# Replacements in a minibinder against MsrA

The target is peptide methionine sulfoxide reductase MsrA from Saccharophagus degradans.

Target sequence: MSLFYAKPEKAKMPTEKTALKGRNVPIETAAEHFVSGMPLAPPYPSNMQQCVFGLGCFWGAERKFWQLPGVYVTAVGYSAGFTPNPTYEEVCSGSTGHNEVVLVVYNPSQVSFKKLLAVFWESHNPTQGMRQGNDLGTQYRSGVYVYSDEQAEQAEHSKQVVQAMLTEKGYGEITTEIIKAKEFYFAEAYHQQYLAKNPNGYCGLGGTGIVVPCD

Starting binder: MKQKTPEEMLKEVEEEAKEALKNGLISREMKEEMMEELRELMEVSHFPFYHRAFEYMEYFKRLRNR

Computed backbone of the complex, before any changes:
């Protein structure tokens, strides 16, 4: 039986016991960023910080960040689920628990995490639960995955500010998860910087019209 | 620069598949399976639909130029 269709099951997180087995070998990905030429994989320069965002289809999401001055490198991948080293097809089945995410490695002297959060909130509808726009599934959920207590505090504070703005515009409750980052699994090379390689590709992201202060 | 609608994209893939079938490059069963898969994806989530549709368009391009 084919389970490629997102039904209620795809909008529901699996458990660790029900998730697909995956594998112990990383999925092959690009060595370098198509736009900047920077290495995709760690180690990164010691003066960089990193964070991970889920905000829907990661083709459009990655582009939002690589354009920003101060961002050293971006990559698309899978995180916050169970299956080790998942493939795109496995994630689309809804049986891995993973979110589609963007890794953002940045120089905090050139771009602040508050600025990255502003881009995150402005670039999607964070009130849609297990979907983004026309994309139904747990892999399209809104998420901020943090690497420090400072990032966690800034993310939670920004969520409070954004909730007030969205409520005023008639939106519901923010469904974004803000949690400690888990392992980031690089997506296939095909997906990396897709919209730079294919400018006419699909981008399903749209914001709510808010402007988020970042000073 | 204009993003095709899912309906427009589906029609474009079907036209390429018809041409490939006419030229003996794919079987009727292959065409039917490709089109049914795309229609099912389109009903569920647009990102996987576009991803697969773009793969099929590249496949047909390679078949024409072999």
């Amino acid at each position: 039986m084919s389970l490629f269709y997102a039904k209620p099951e795809k909008a529901k997180m699996p458990t660790e016991k029900t998730a697909l087995k995956g594998r112990n070998v990383p999925i092959e990905t690009a060595a370098e960023h198509f736009v900047s030429g920077m290495p995709l994989a760690p180690p990164y320069p010691s003066n960089m910080q990193q964070c991970v965002f889920g905000l829907g289809c990661f083709w459009g999401a990655e582009r939002k960040f690589w354009q920003l001055p101060g961002v050293y490198v971006t990559a698309v991948g899978y995180s916050a689920g169970f299956t080790p080293n998942p493939t795109y097809e496995e994630v689309c089945s809804g049986s891995t628990g993973h979110n589609e995410v963007v890794l953002v490695v940045y120089n905090p002297s050139q771009v602040s995490f508050k600025k990255l959060l502003a881009v995150f909130w402005e670039s999607h509808n964070p009130t849609q639960g297990m979907r983004q726009g026309n994309d139904l599934g747990t892999q399209y959920r809104s998420g901020v995955y943090v690497y420090s207590d400072e990032q966690a505090e800034q993310a939670e504070h920004s969520k409070q500010v954004v909730q007030a703005m969205l409520t005023e515009k008639g939106y519901g409750e923010i469904t974004t998860e803000i949690i400690k980052a888990k392992e980031f699994y690089f997506a296939e090379a095909y997906h990396q910087q897709y919209l730079a390689k294919n400018p006419n590709g699909y981008c399903g992201l749209g914001g709510t019209g808010i402007v988020v202060p970042c000073d | 620069m204009k993003q095709k609608t899912p309906e427009e994209m589906l029609k474009e893939v079907e036209e390429e598949a018809k041409e490939a079938l006419k030229n003996g490059l794919i079987s009727r069963e292959m065409k039917e399976e490709m089109m049914e898969e795309l229609r099912e994806l389109m009903e569920v989530s647009h990102f996987p639909f576009y991803h697969r549709a773009f793969e099929y368009m590249e496949y047909f391009k390679r078949l024409r130029n072999r």

Every structure and binding outcome here is computed rather than measured.

## Q3T, H46F and F47D

Problem: Binder Gln3 and His46 touch target Tyr202, while binder Phe47 fills a target pocket that includes Cys57, Trp59, Tyr88, Glu100 and Tyr140. Do Q3T, H46F and F47D make a better or worse predicted binder?

Solution: Neither; it stays comparable, and the start remains the running best. Binder Asp47 hydrogen-bonds to target Tyr88 and Tyr140, a gain perhaps offset by repulsion from Glu100.

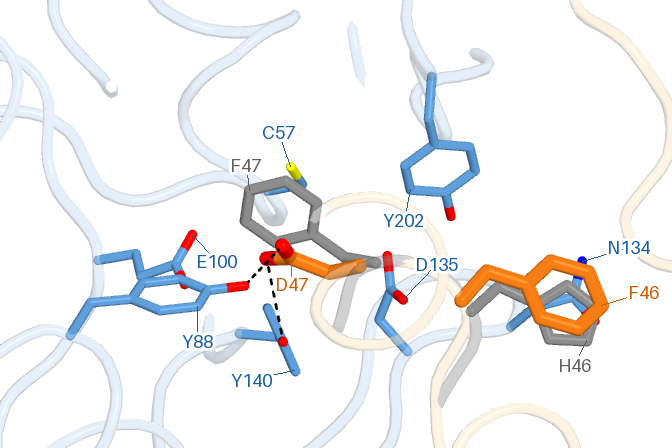
F47D and H46F (old side chains gray, new orange) are shown with target Tyr88, Glu100, Tyr140 and Tyr202 (blue). Here and below, any dashes link polar atoms that lie close in one sampled model; a bond that most other predictions lack is treated as absent in the text.

## H46Y and F54H

Problem: In the binder's third helix, His46 meets target Asn134 and Tyr202, and Phe54 meets target Trp59 and Gly201. Is predicted binding impaired by H46Y and F54H?

Solution: No, it's preserved, and the start stays. Binder Tyr46 repeats histidine's contacts, while His54 trades its partners for a hydrogen bond to target Tyr190, apparently an even exchange.

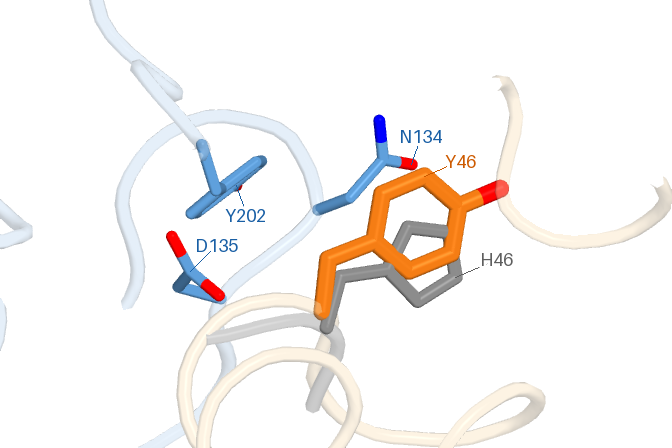
H46Y is shown with target Asn134, Asp135 and Tyr202.

## M1Q, H46Y and F47Q

Problem: Binder Met1 grazes target Asn200, His46 lies against target Tyr202, and Phe47 occupies the pocket. Do M1Q, H46Y and F47Q confer improved recognition?

Solution: Yes, predicted recognition improves greatly, making this mutant the running best. Binder Gln47 hydrogen-bonds to target Tyr88, Glu100 and Tyr140; the pocket's polar groups plausibly prefer a neutral polar partner to a phenyl ring. Binder Gln1 has no lasting contact and Tyr46 adds none, though no replacement is tested alone.

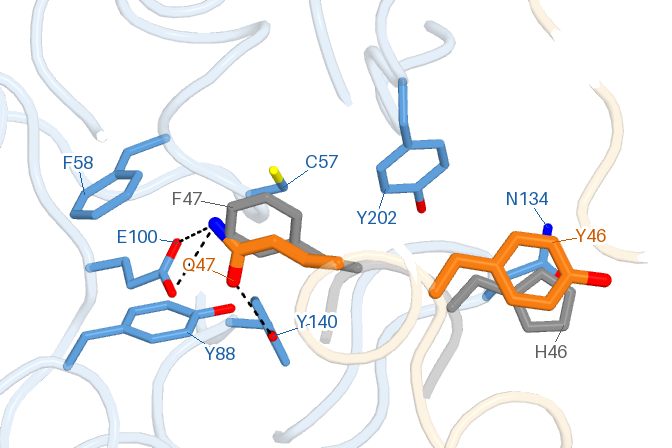
F47Q and H46Y are shown with target Tyr88, Glu100, Tyr140 and Tyr202.

## Q3L and F54M

Problem: Binder Gln3, in the opening loop, rests on target Gly201 and Tyr202, and Phe54 on target Tyr190. True or false: Q3L and F54M would boost predicted affinity.

Solution: True, it goes up slightly, and both carry forward. Binder Leu3 keeps the same partners, which may suit a nonpolar side chain, while Met54 only brushes target Tyr190.

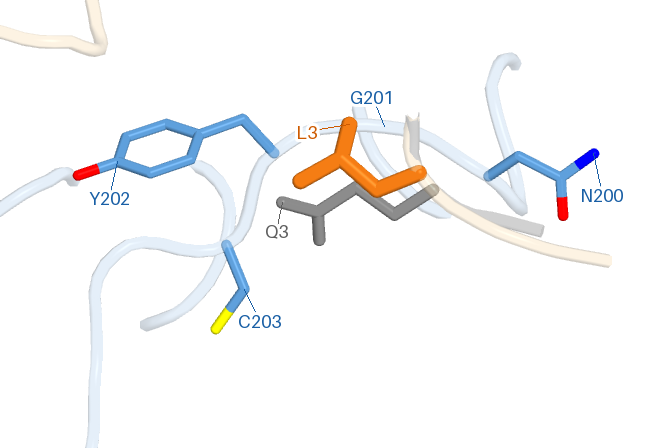
Q3L is shown with target Gly201 and Tyr202.

## H51Y and M54H

Problem: Binder His51 nestles among target Trp59, Tyr88, Tyr190 and His191, and binder Met54 skims target Tyr190. Are H51Y and M54H likely to harm binding?

Solution: No, they are predicted to help slightly, and both join the running best. Binder Tyr51 keeps those aromatic neighbors and adds target Phe4, perhaps through its longer reach. Binder His54 makes only glancing contact with target Tyr190 and Tyr194.

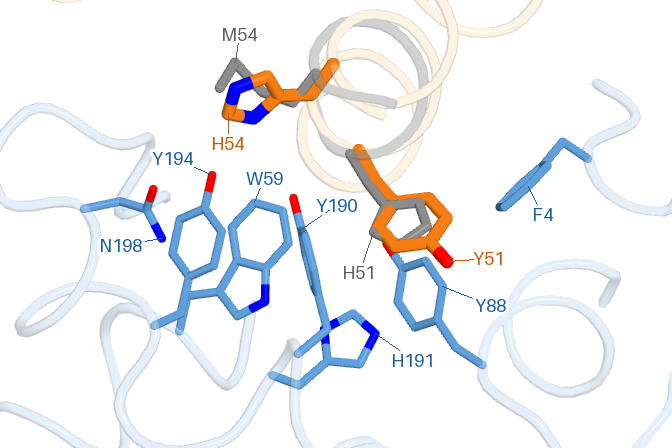
H51Y and M54H are shown with target Phe4, Trp59, Tyr190 and Tyr194.

## L3W and Y51W

Problem: Binder Leu3 touches target Gly201 and Tyr202, and binder Tyr51 sits in the aromatic cluster. Do L3W and Y51W make a better or worse predicted binder?

Solution: Neither, so they are left behind. Binder Trp3 adds target Cys203, and Trp51 swaps target Phe4 for Tyr5 and Glu89. Binder Val44 loses target Leu136, possibly cancelling any gain.

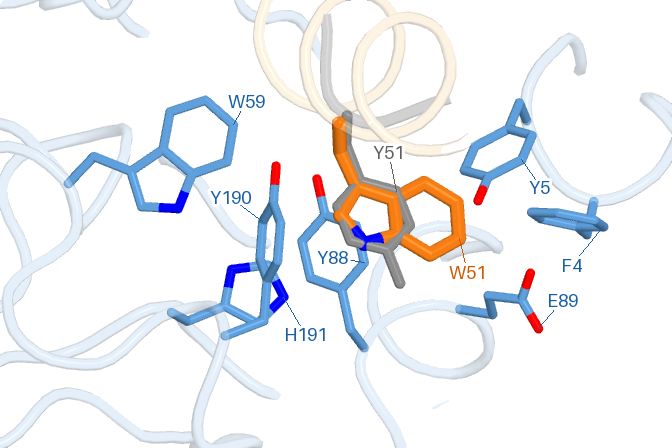
Y51W is shown with target Phe4, Tyr5, Trp59 and Glu89.

## V44Y and S45D

Problem: Binder Val44, ending the second helix, contacts target Ala6 and Leu136; binder Ser45 lightly touches target Asp135 and Tyr140. Is predicted binding impaired by V44Y and S45D?

Solution: Yes, slightly, and the running best stands. Binder Tyr44 reaches target Pro8, while Asp45 forms a salt bridge with target Lys10 and a hydrogen bond with Tyr140. Repulsion from target Asp135 may outweigh these additions.

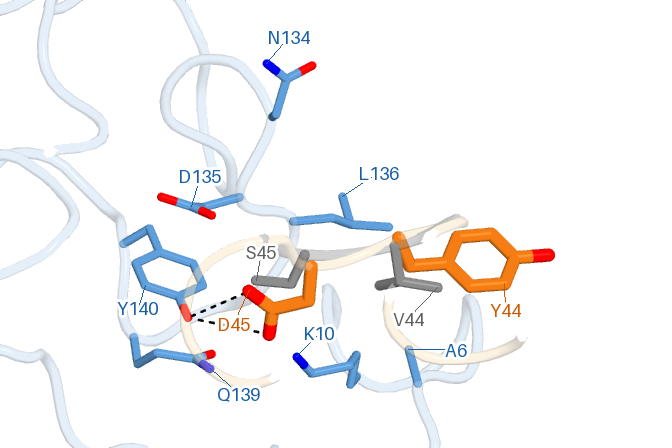
V44Y and S45D are shown with target Lys10, Asp135, Leu136 and Tyr140.

## L3Q and E55V

Problem: Binder Leu3 rests on target Gly201 and Tyr202, and binder Glu55 lies near the similarly charged target Glu89. Do L3Q and E55V confer improved recognition?

Solution: No, predicted recognition worsens, and both are dropped. Binder Gln3 hydrogen-bonds to the target Cys203 backbone, and Val55 makes no persistent contact. Removing a repulsion should help; the lost backbone bond between binder Val44 and target Leu136 may matter more.

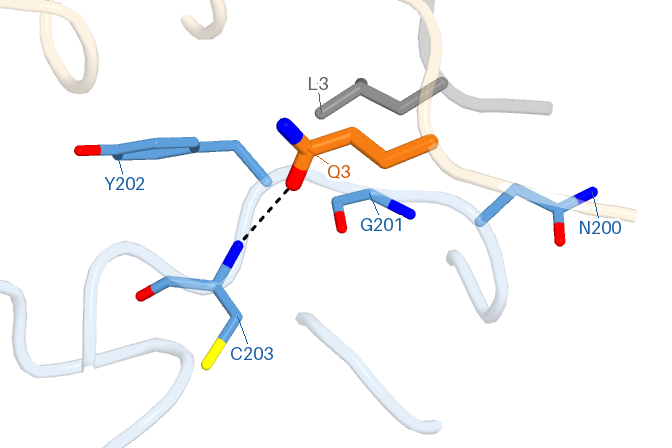
L3Q is shown with target Gly201, Tyr202 and Cys203.

## L3Q, Q47E and H54F

Problem: Binder Leu3 touches target Tyr202, Gln47 hydrogen-bonds to target Glu100, and His54 grazes target Tyr190. True or false: L3Q, Q47E and H54F would boost predicted affinity.

Solution: False; it goes down slightly, and none is kept. Binder Gln3 gains bonds to the target backbone and Phe54 leans on target Tyr190. Binder Glu47, however, faces target Glu100 with a like charge instead of a hydrogen bond, a possible small cost.

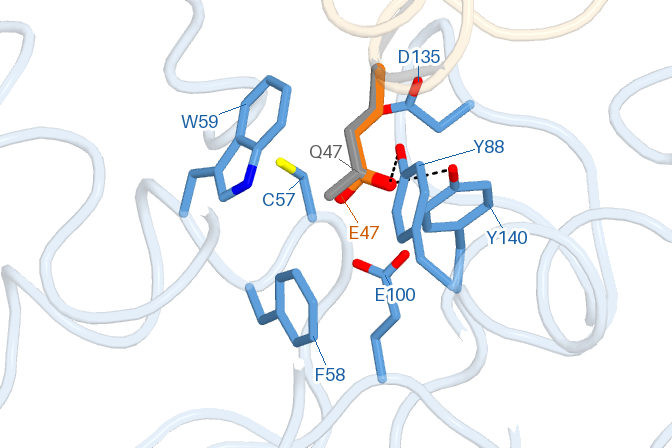
Q47E is shown with target Tyr88, Glu100 and Tyr140.

## Y46M and Q47E

Problem: Binder Tyr46 lies against target Asn134 and Tyr202, while binder Gln47 hydrogen-bonds within the pocket. Are Y46M and Q47E likely to harm binding?

Solution: No, they are predicted to be neutral, and the running best holds. Binder Met46 preserves the backbone's bonds to target Asn134 and Asp135. Binder Glu47 still bonds to target Tyr88 and Tyr140, which may limit any charge penalty.

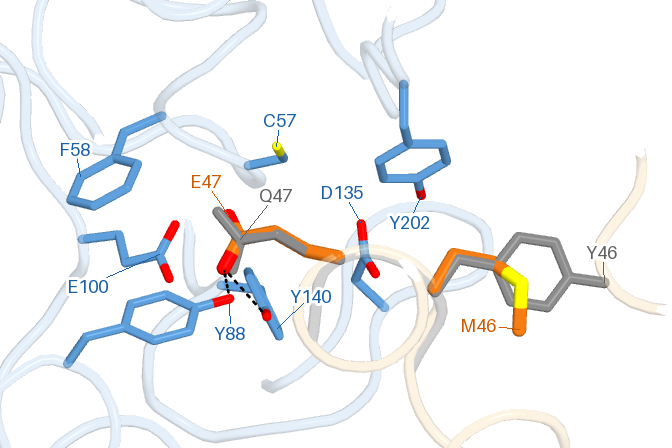
Q47E and Y46M are shown with target Glu100, Asp135 and Tyr202.

## K2R, L3Q and K4I

Problem: Binder Lys2 skims target Asn200, Leu3 meets target Gly201 and Tyr202, and binder Lys4 has no stable partner. Do K2R, L3Q and K4I make a better or worse predicted binder?

Solution: Neither; it stays comparable, and nothing carries forward. Binder Gln3 and Ile4 hydrogen-bond to the target backbone at Cys203 and Asn200, respectively. Such loop bonds may merely replace bonds to water.

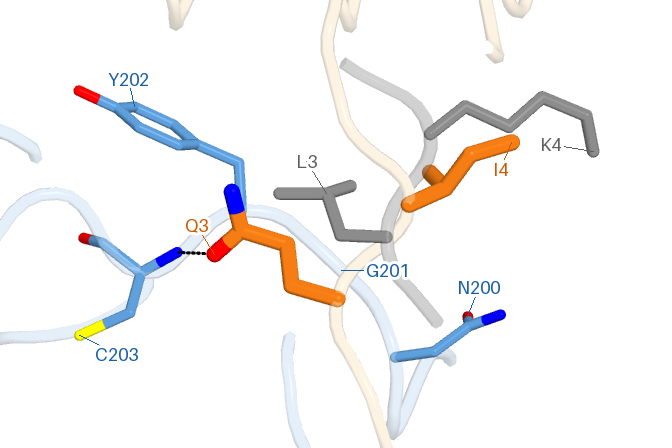
L3Q and K4I are shown with target Asn200 and Cys203.

## V44W and P48R

Problem: Binder Val44 contacts target Ala6 and Leu136, and binder Pro48 contacts target Phe4. Is predicted binding impaired by V44W and P48R?

Solution: No, it's preserved, leaving the running best unchanged. Binder Trp44 spreads across target Tyr5 through Pro8, and binder Arg48 hydrogen-bonds to the target backbone at Phe4 and Ala6. This terminal stretch may be too mobile to reward extra contact.

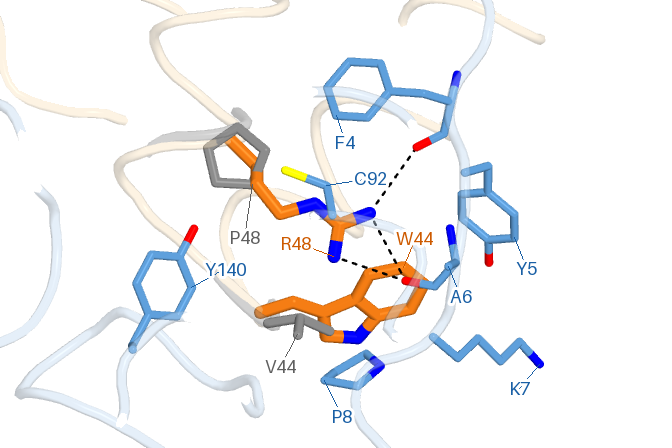
V44W and P48R are shown with target Phe4 through Pro8.

## L41Q and Q47N

Problem: Binder Leu41, in the second helix, touches target Phe4, and Gln47 reaches target Trp59 and Glu100. Do L41Q and Q47N confer improved recognition?

Solution: No, predicted recognition worsens, and the mutant is set aside. Binder Gln41 shifts to target Tyr5, while the shorter Asn47 loses target Trp59 and Glu100. Either a poorer pocket fit or the loss of leucine's nonpolar contact could be responsible.

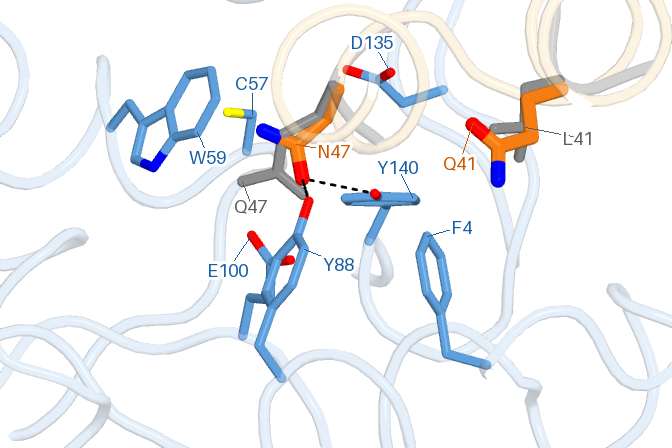
Q47N and L41Q are shown with target Phe4, Trp59 and Glu100.

## V44I and Q47S

Problem: Binder Val44 meets target Ala6 and Leu136; binder Gln47 bonds to target Tyr88, Glu100 and Tyr140. True or false: V44I and Q47S would boost predicted affinity.

Solution: False; it stays level, and neither is adopted. Binder Ser47 gives up those bonds for one to target Asp135, which may compensate. Binder Ile44 keeps target Leu136 and reaches Lys7 and Lys10.

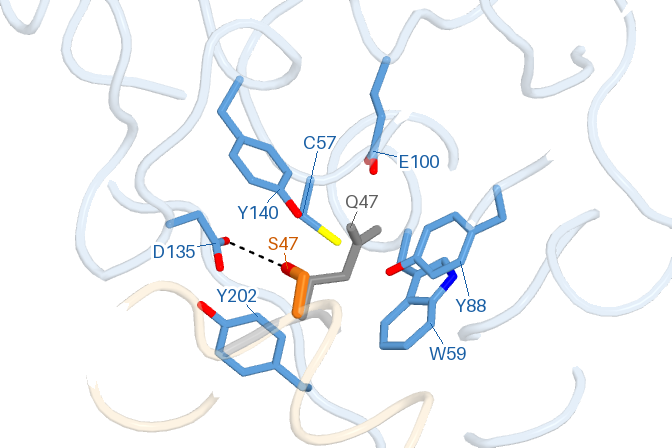
Q47S is shown with target Cys57, Asp135 and Tyr140.

## E40Q and Q47S

Problem: Binder Glu40 brushes target Ala6, and Gln47 spans the pocket to target Glu100. Are E40Q and Q47S likely to harm binding?

Solution: No, the predicted effect is neutral, and the running best remains. Binder Gln40 hydrogen-bonds to target Tyr5, and Ser47 again to target Asp135, suggesting that glutamine's network is only one way to satisfy this pocket.

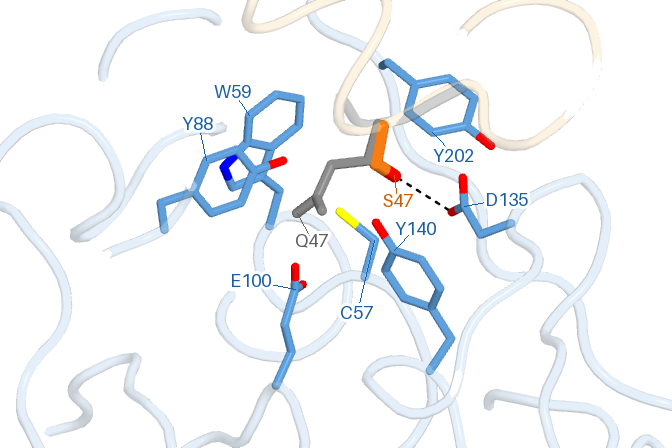
Q47S is shown with target Tyr88, Glu100 and Asp135.

## Y46V and P48R

Problem: Binder Tyr46 rests on target Asn134 and Tyr202, and binder Pro48 on target Phe4. Do Y46V and P48R make a better or worse predicted binder?

Solution: Neither, and they are not retained. Binder Arg48 touches target Cys92, while Val46 keeps tyrosine's contacts, so position 46 probably works mainly through its backbone.

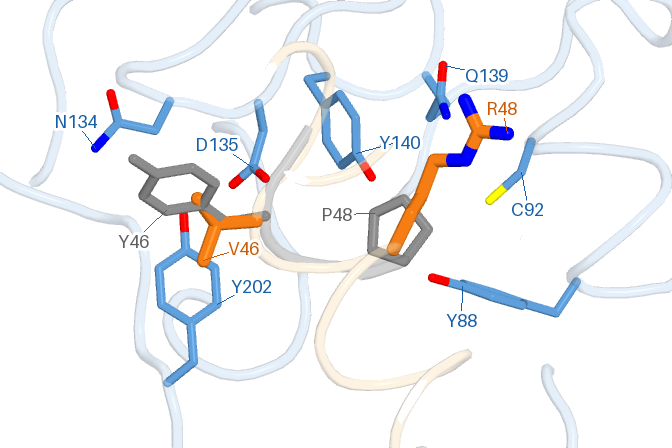
Y46V and P48R are shown with target Cys92, Asn134 and Tyr202.

## What the target wants

The best design overall carries M1Q, Q3L, H46Y, F47Q, H51Y and F54H, and is predicted to bind far better than the start.

Final binder: QKLKTPEEMLKEVEEEAKEALKNGLISREMKEEMMEELRELMEVSYQPFYYRAHEYMEYFKRLRNR

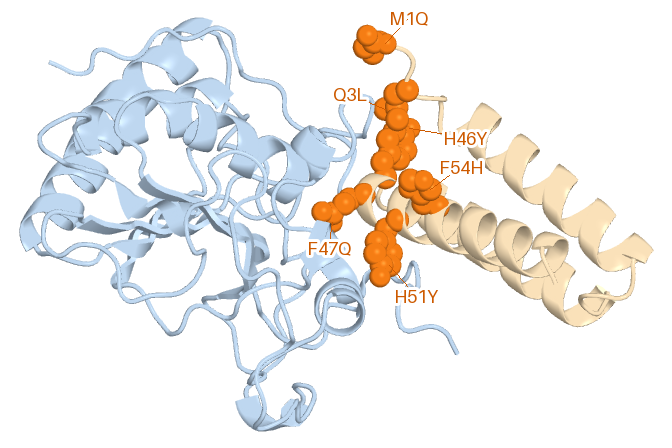
The final complex shows the target in pale blue and the binder in pale orange, with changed side chains as orange spheres.

The predictions favor a neutral polar side chain at binder position 47, facing target Tyr88, Glu100 and Tyr140. Glutamine accompanies the one large gain and serine is comparable, although asparagine fares worse when paired with L41Q. Binder positions 44 and 46 supply backbone bonds to the target's Asn134 to Leu136 loop and tolerate varied side chains.

Smaller predicted gains accompany binder Tyr51 in the aromatic cluster and Leu3 against target Tyr202, though each arrives with a replacement at position 54. The predictions counsel caution with acids near target Asp135 or Glu100, and with replacing binder Leu41 or Glu55, all judged from combined replacements. Tryptophans and extra contacts with the target's N-terminal stretch bring no consistent predicted benefit.